The target was a helix-turn-helix transcriptional regulator from Lactobacillaceae.

Target sequence: MKINDILTRELKDPKFAEAYHADKEKSASALALYHTREEAGLTQADLAERANVPQSTIARIERGDNVTFDKLAEIAHAMGKTIKIEFTQ

Starting antibody Fv, numbered sequentially along each chain: VH: EVQLVESGGGLVKPGGSLRLSCAASGYTVSDYYSHWVRQAPGKGLEWIGYIHAKLDDIHYNEKFKTRFTISVDKAKNSAYLQMNSLRAEDTAVYYCTRNDKSTKTLIYWGQGTLVTVSS VL: DIQMTQSPSSLSASVGDRVTITCRASEDIDLDLAWYQQKPGKVPKLLIYDADKLETGVPSRFSGTGSGTDYTLTISSLQPEDVATYFCQQMSLGTYTFGQGTKLEIK

Structure prediction before any mutation:
């Protein structure tokens, strides 16, 4: 998933930019997971089943709650994706 | 009504093998995670592993991975636990259980089948 | 694999007492924790899921709290029918580890 392209689009919204700077790693993970799941045509329930996690786990991540990198990686793999991390300015 | 019935337990000598069966009714076994859990007499619960046949997702507790194999026969709507190289410490009641799809918790349990490994 | 350390291993309390049982995970399990009750001769019964959510039909005297690695089951006012062994179980990262269990008895 190309998380930086999503962030570039959303940071043009002042409300999103304010929230993003308050907790930008959590917001980026939530947005990337939401968009990648929607593009795959999966509901939160479908993804939870594929990833073998509670449905509430997907819901928490997508609303911006904290998530470990290992758990996010397992969820990405369930969609056939890998995570790329770029450190930016 | 969801029901799970284990069978195939019994007395076996150390080094021997057993295959346990879990006949499921009220749902299609290949559409759900089927788990095996055991409980030695007077002891706690020990998770062995699971299978989701439709998703081809199988996972074991590392303790059992080399000796135990979980499988599903869709035509018989059943899950199986193949146990090899049995030891005295494998003496336990063995349960098959099915998760709740949303919470992943183990909410449906069979009655269990006793495996006794003794000389 | 994630280890679950449950304490105490046994306890004895009086009817009406507040009882707490704890589980500690060897790594962050992110609220992916359940509590089960097993009465003698019976199969385990789900009490709590998602660390703090009460299963349908479970009395409100049962509650769960916690986050990260540390989780607690509380019985606010112990009843005679609560004599059982209690287990936590984590379901993070594709494994389903149980704690060792806590045997609860009435004095």
């Amino acid at each position: 998933m190309k998380i930086n392209d999503i962030l570039t689009r959303e940071l043009k919204d002042p409300k999103f930019a304010e929230a993003y700077h308050a907790d930008k790693e959590k917001s980026a993970s939530a947005l990337a997971l939401y968009h990648t799941r929607e593009e795959a045509g999966l509901t939160q329930a479908d993804l939870a089943e594929r990833a073998n996690v509670p449905q509430s786990t997907i819901a928490r991540i997508e609303r911006g709650d904290n998530v470990t990198f290992d758990k996010l990686a397992e969820i990405a793999h369930a969609m056939g994706k890998t995570i790329k991390i770029e450190f930016t300015q | 009504e969801v029901q799970l019935v284990e069978s195939g337990g019994g007395l076996v000598k150390p080094g021997g093998s057993l295959r346990l069966s879990c006949a499921a009714s009220g749902y299609t076994v290949s559409d759900y995670y089927s788990h095996w859990v055991r409980q030695a007499p007077g002891k706690g619960l020990e998770w062995i592993g699971y299978i989701h046949a439709k998703l081809d997702d199988i996972h074991y507790n590392e303790k059992f991975k080399t000796r135990f194999t979980i499988s599903v026969d869709k035509a018989k709507n059943s899950a199986y636990l193949q146990m090899n190289s049995l030891r005295a410490e494998d003496t336990a009641v063995y349960y098959c259980t099915r998760n709740d799809k949303s919470t992943k918790t183990l909410i449906y349990w069979g009655q269990g089948t006793l495996v006794t490994v003794s000389s | 694999d994630i280890q679950m350390t449950q304490s105490p291993s046994s306890l004895s309390a009086s009817v009406g007492d507040r009882v707490t049982i704890t589980c500690r995970a060897s790594e962050d399990i992110d609220l992916d924790l359940a509590w089960y009750q097993q009465k003698p001769g019976k199969v385990p019964k789900l009490l709590i899921y998602d660390a703090d959510k009460l299963e349908t039909g479970v009395p409100s005297r049962f509650s769960g709290t916690g986050s990260g690695t540390d989780y607690t089951l509380t019985i606010s006012s112990l009843q005679p029918e609560d004599v059982a062994t209690y287990f936590c179980q984590q379901m993070s990262l594709g494994t389903y580890t149980f704690g060792q269990g806590t045997k609860l008895e009435i004095k």

Nothing here was measured in a lab: all structures and binding effects are computational predictions.

The first step combined H:Lys101Tyr, H:Lys104Thr and L:Tyr96Asn (H: and L: mark the antibody's heavy and light chains; target residues have no prefix). The predicted binding outlook was strongly negative. Both CDR-H3 lysines had formed salt bridges with Glu49, and L:Tyr96 had hydrogen-bonded to Asn52. The variant could not be placed reliably on the target, perhaps because Glu49 had lost its positive partners.

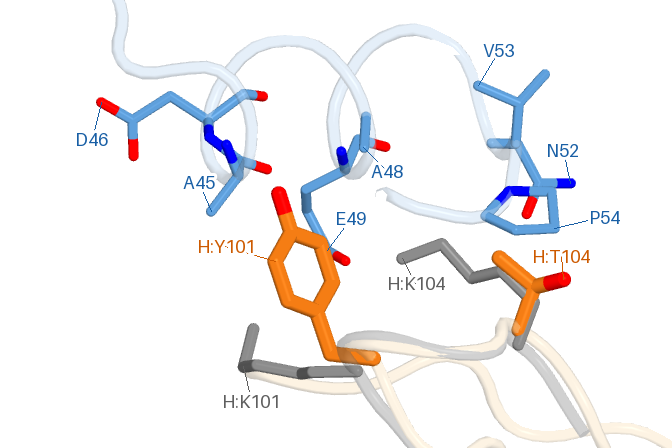
H:Lys101Tyr and H:Lys104Thr overlaid on the parent pose near Glu49, Asn52 and Pro54, with old side chains gray, new ones orange and target residues blue. In every panel, a dashed line is a polar contact in that particular model; the text goes by what most predictions agree on, which may be fewer bonds.

The variant with H:Thr103Pro, L:Asp28Glu and L:Asp50Glu was expected to bind far more weakly than the parent sequence, still the starting design. H:Thr103 had only grazed Pro54, L:Asp28 had rested against Thr68, and L:Asp50 had hydrogen-bonded to Ser56. No dependable pose emerged. Proline may have distorted CDR-H3, or the longer glutamate may have overshot Ser56.

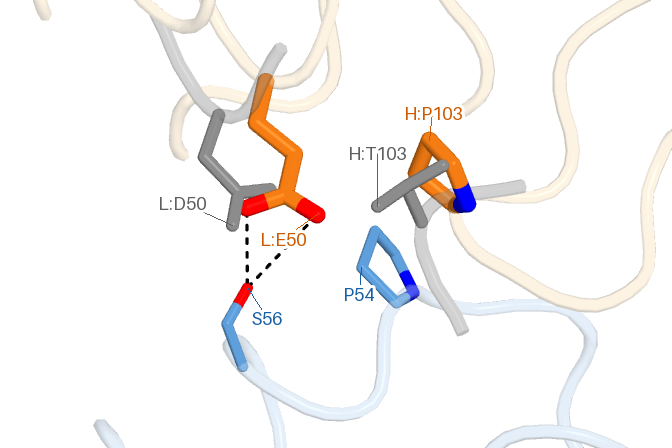
L:Asp50Glu and H:Thr103Pro beside Pro54 and Ser56.

For L:Asp28Pro, L:Asp30Asn and L:Asp50Asn, the computed outcome against the parent sequence was a heavy loss. These swaps stripped negative charge from the light chain, including the CDR-L1 aspartate that had paired with Lys71. Proline could also have reshaped that loop, but the new contacts were too uncertain to tell.

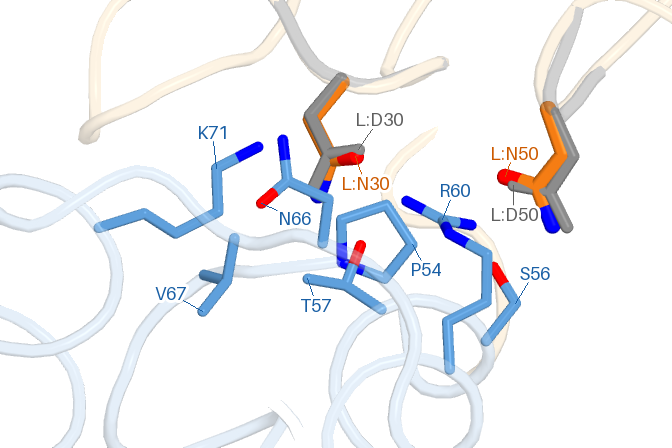
L:Asp30Asn and L:Asp50Asn overlaid on the parent pose near Ser56, Arg60 and Lys71.

Next came H:Leu55Trp, H:Lys104Arg and L:Asp30Glu, with a negative predicted outlook. H:Leu55 had leaned on Glu49, while H:Lys104 had paired with Glu49 and lain along the loop from Asn52 to Pro54. Every charge was preserved, yet the binding mode became unclear, suggesting that the larger side chains fitted less well.

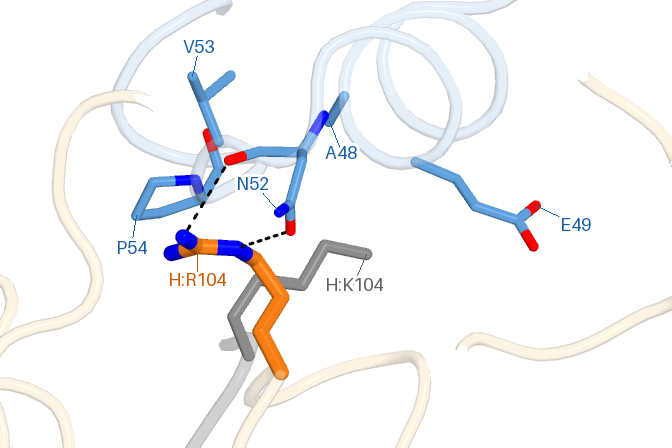
H:Lys104Arg beside Glu49, Asn52, Val53 and Pro54.

With H:Tyr33Trp, H:Ser102Val and L:Asp32Gly, modelled binding was much weaker than the parent's. H:Tyr33 had hydrogen-bonded to the Glu49 backbone, and H:Ser102 had made a backbone bond to Gln55. L:Asp32 had engaged Pro54, Thr57, Arg60 and Lys71. No convincing complex formed; tryptophan lacks tyrosine's hydroxyl, and glycine has no side chain to replace the aspartate's.

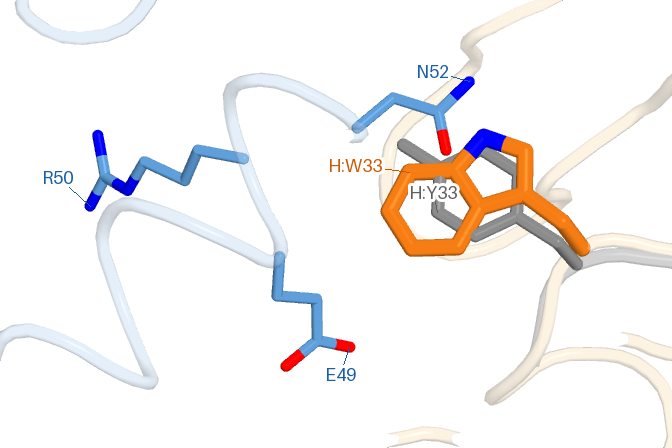
H:Tyr33Trp beside Glu49, Arg50 and Asn52.

The predicted result of H:Ser102Asn, L:Asp28Asn and L:Asp50Arg was a large loss. The arginine put a long, positive side chain where a short acid had met Ser56, on the helix that also carries Arg60. Repulsion was plausible, though an unsettled pose and the accompanying swaps left the cause open.

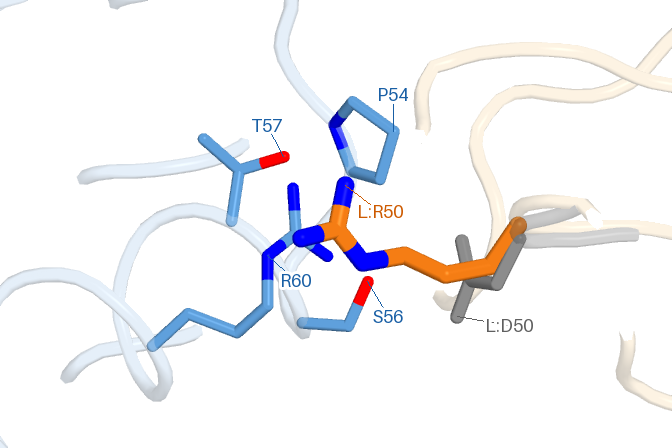
L:Asp50Arg overlaid on the parent pose near Ser56, Thr57 and Arg60.

Tried alone, L:Asp28Tyr had a neutral predicted outlook. Tyrosine rested against Thr68 as aspartate had, so this CDR-L1 position seemed to need neither a charge nor a small side chain. The parent sequence was kept.

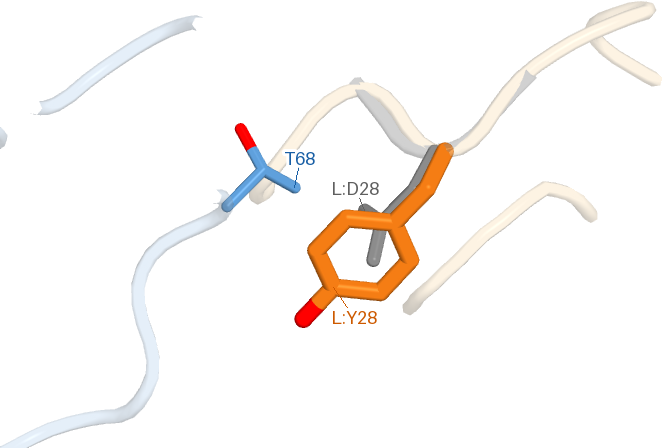
L:Asp28Tyr beside Thr68.

The variant carrying L:Asp30Tyr, L:Met91Phe and L:Ser92Gln was predicted to bind far less well than the parent. L:Asp30 and L:Ser92 had both held Lys71, while L:Met91 had sat against Pro54. The model found no trustworthy arrangement, possibly because bulkier residues crowded the lysine.

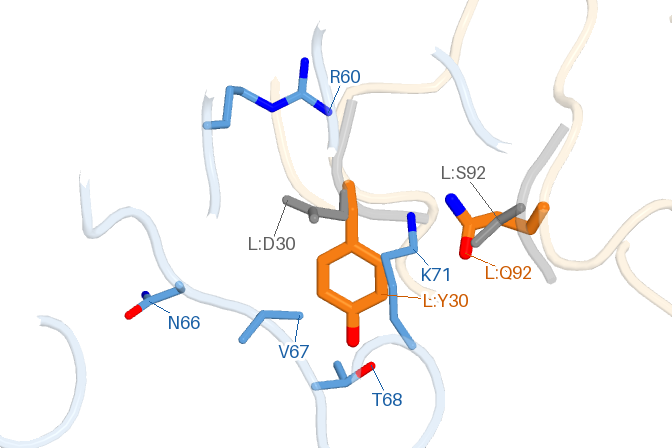
L:Asp30Tyr and L:Ser92Gln near Arg60, Thr68 and Lys71.

For L:Gly94Leu, the computed outcome was a wash. The CDR-L3 glycine had merely brushed Asn52; leucine reached Glu74, and H:Leu55 picked up a contact with Arg50. The extra packing brought no evident benefit, and the swap was dropped.

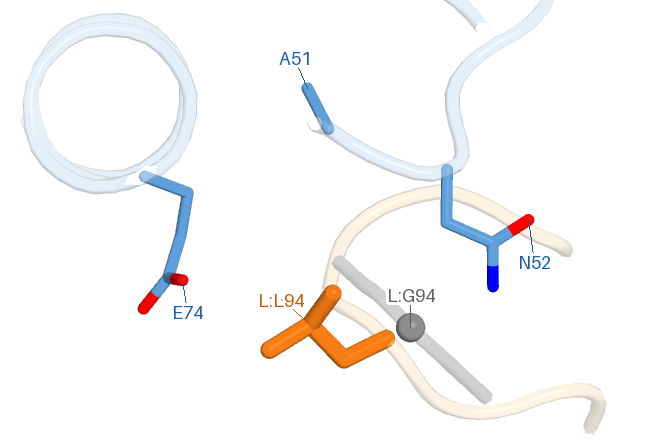
L:Gly94Leu near Ala51, Asn52 and Glu74.

L:Asp32Tyr, L:Gly94Glu and L:Tyr96Leu together had a strongly negative predicted outlook. They removed the acid serving Arg60 and Lys71, added one near Glu74, and took away a hydroxyl that had bonded to Asn52. Any of these might have mattered, and no reliable pose was available to distinguish them.

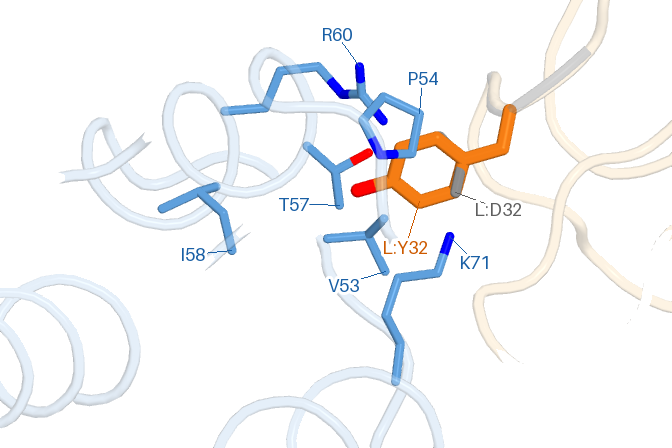
L:Asp32Tyr overlaid on the parent pose near Pro54, Thr57, Arg60 and Lys71.

The variant with H:Ser102Ala, H:Thr103Asn and L:Met91Phe was expected to bind more strongly, and it became the parent sequence. Alanine kept the backbone hydrogen bond to Gln55, which needs no serine hydroxyl, and asparagine still only skimmed Pro54. Phenylalanine took over methionine's contact with Pro54, and aromatic rings often stack well on proline. However, L:Asp32 lost touch with Pro54, Thr57 and Arg60, so the contacts did not fully explain the gain, and no single swap could be credited.

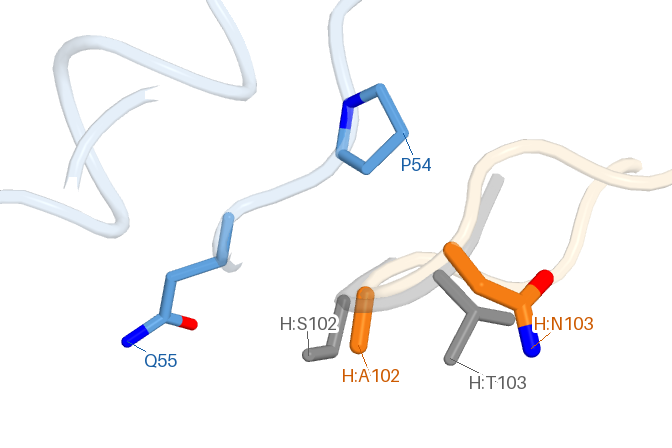
H:Ser102Ala and H:Thr103Asn beside Pro54 and Gln55.

Against this new parent, the predicted outcome of L:Asp30Gln, L:Asp32Glu and L:Glu55Gln was a gain, and all three were carried forward. L:Gln30 gave up salt bridges to Arg60 and Lys71 but kept its backbone bond to Arg60. It also nestled against Val67, Thr68 and Lys71 and hydrogen-bonded to the Thr68 backbone.

The longer L:Glu32 kept the Lys71 salt bridge while recovering Pro54 and Thr57, and L:Ser92 again bonded to Lys71. Position L:55 had no lasting target contact either way. Extra reach in CDR-L1 probably helped, though the swaps were not tested separately.

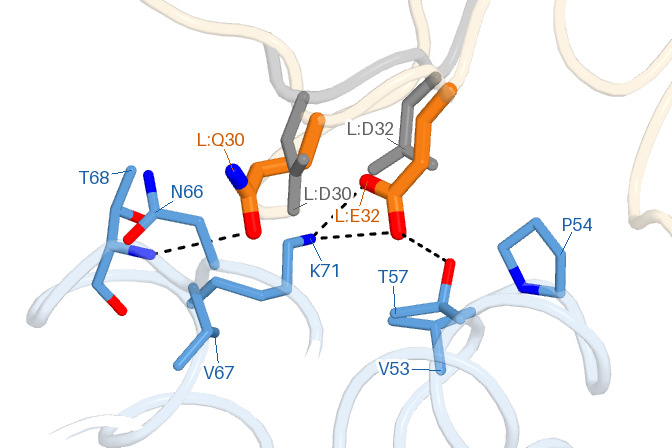
L:Asp30Gln and L:Asp32Glu among Pro54, Thr57, Val67, Thr68 and Lys71.

H:Leu55Val, H:Ala102Val and L:Ser92Glu followed, with a sharply negative predicted outlook. The shorter H:Val55 no longer reached Glu49, and H:Lys101 also lost its packing there. H:Val102 preserved the backbone bond to Gln55, but L:Glu92 hardly met Lys71, where serine had made a hydrogen bond. The grip seemed to loosen on both sides of the site.

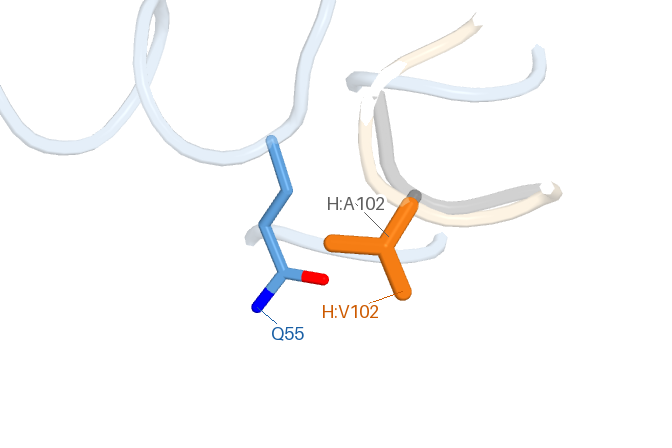
H:Ala102Val beside Gln55.

The L:Ser92Asp variant was predicted to bind far more weakly than the parent sequence. Aspartate turned the hydrogen bond with Lys71 into a salt bridge and L:Gln30 gained a bond to the Asn66 backbone, while L:Leu93 slipped off Lys71. The contacts alone hardly accounted for so large a drop. Lys71 already had L:Glu32 as a partner and shares its helix with Asp70 and Glu74, so another acid may have overloaded the region with negative charge.

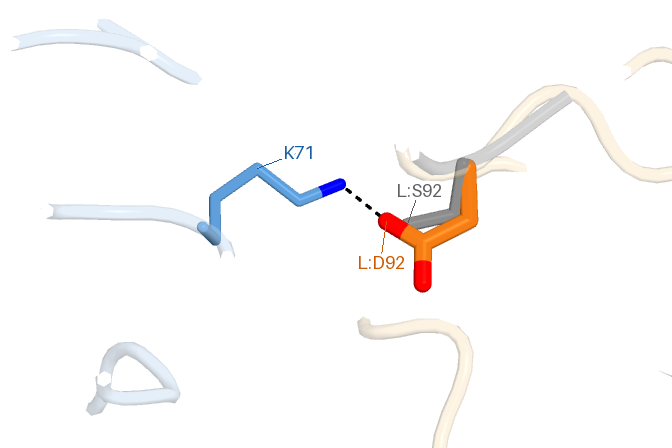
L:Ser92Asp beside Lys71.

For L:Gln30His, the modelled outcome was a steep loss, and the binding mode was no longer well defined. Glutamine had fitted among Val67, Thr68 and Lys71 while bonding to the Thr68 backbone. A rigid imidazole ring presumably could not reproduce that flexible amide's fit.

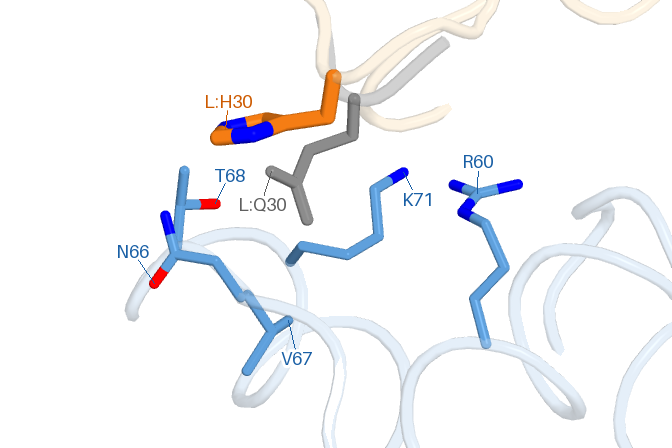
L:Gln30His overlaid on the parent pose near Arg60, Val67, Thr68 and Lys71.

H:Asp57Ser had a positive predicted outlook and entered the parent sequence. The CDR-H2 aspartate had only brushed Asn52, and serine made no persistent contact. Elsewhere, H:Tyr50 gained packing on Asn52, and H:Lys104 shifted its packing from Pro54 to Glu49. The benefit was apparently indirect, perhaps from removing a negative charge on the side facing Glu49.

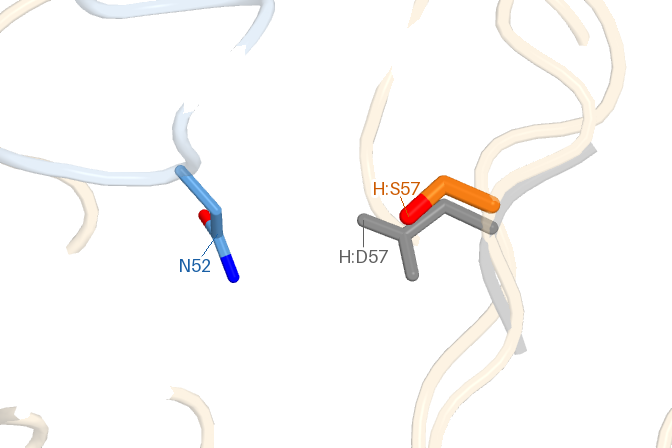
H:Asp57Ser near Asn52.

With H:Asp31Ile, H:Tyr33Leu and H:Tyr50Asn, binding was expected to fall far below the parent's. H:Asp31 had been marginal to Glu49, but both tyrosines had lain against Asn52, with H:Tyr33 also bonding to the Glu49 backbone. The variant had no credible pose, plausibly because it lost those rings.

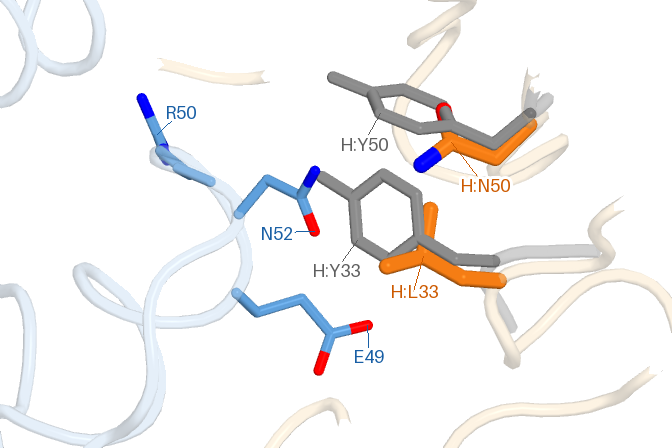
H:Tyr33Leu and H:Tyr50Asn near Glu49, Arg50 and Asn52.

The best design overall carried H:Asp57Ser, H:Ser102Ala, H:Thr103Asn, L:Asp30Gln, L:Asp32Glu, L:Met91Phe and L:Glu55Gln. It was predicted to bind far better than the start, with moderate confidence in the modelled interface.

Final sequence: VH: EVQLVESGGGLVKPGGSLRLSCAASGYTVSDYYSHWVRQAPGKGLEWIGYIHAKLDSIHYNEKFKTRFTISVDKAKNSAYLQMNSLRAEDTAVYYCTRNDKANKTLIYWGQGTLVTVSS VL: DIQMTQSPSSLSASVGDRVTITCRASEDIQLELAWYQQKPGKVPKLLIYDADKLQTGVPSRFSGTGSGTDYTLTISSLQPEDVATYFCQQFSLGTYTFGQGTKLEIK

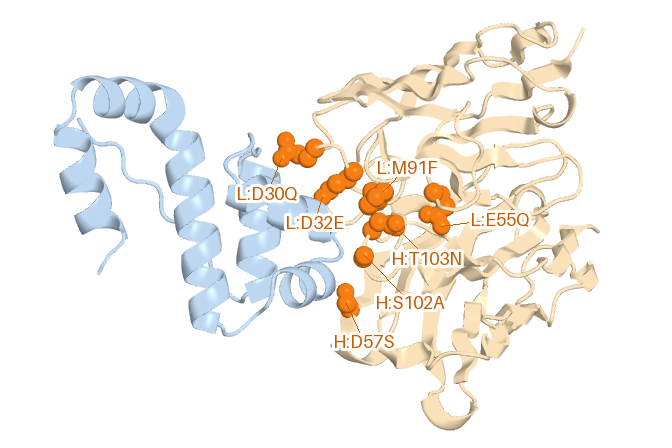
The whole final complex, with the target pale blue, the binder pale orange and side chains that differ from the start as orange spheres.

Around Glu49 and Asn52, the predictions favored lysines at H:101 and H:104 for salt bridges, histidine at H:52 for a hydrogen bond, and tyrosines at H:33 and H:50 with leucine at H:55 for packing. A neutral serine did better than aspartate at H:57. In the middle of the site, the best design set an aromatic L:Phe91 against Pro54, bonded to Gln55 through the backbone of a small H:Ala102, and met Ser56 with a short acid, L:Asp50.

Around Thr68 and Lys71, they favored a flexible amide at L:30, a glutamate at L:32 long enough to reach both Thr57 and Lys71, and a small neutral hydroxyl at L:92, with L:Leu93 lying along the helix. Larger residues at L:28 and L:94 were tolerated without gain.

The clearest things to avoid were aspartate at L:92, despite its salt bridge, and histidine at L:30. Replacing the CDR-H3 lysines or the interface tyrosines also looked unfavorable, though those swaps were only ever tried in combination.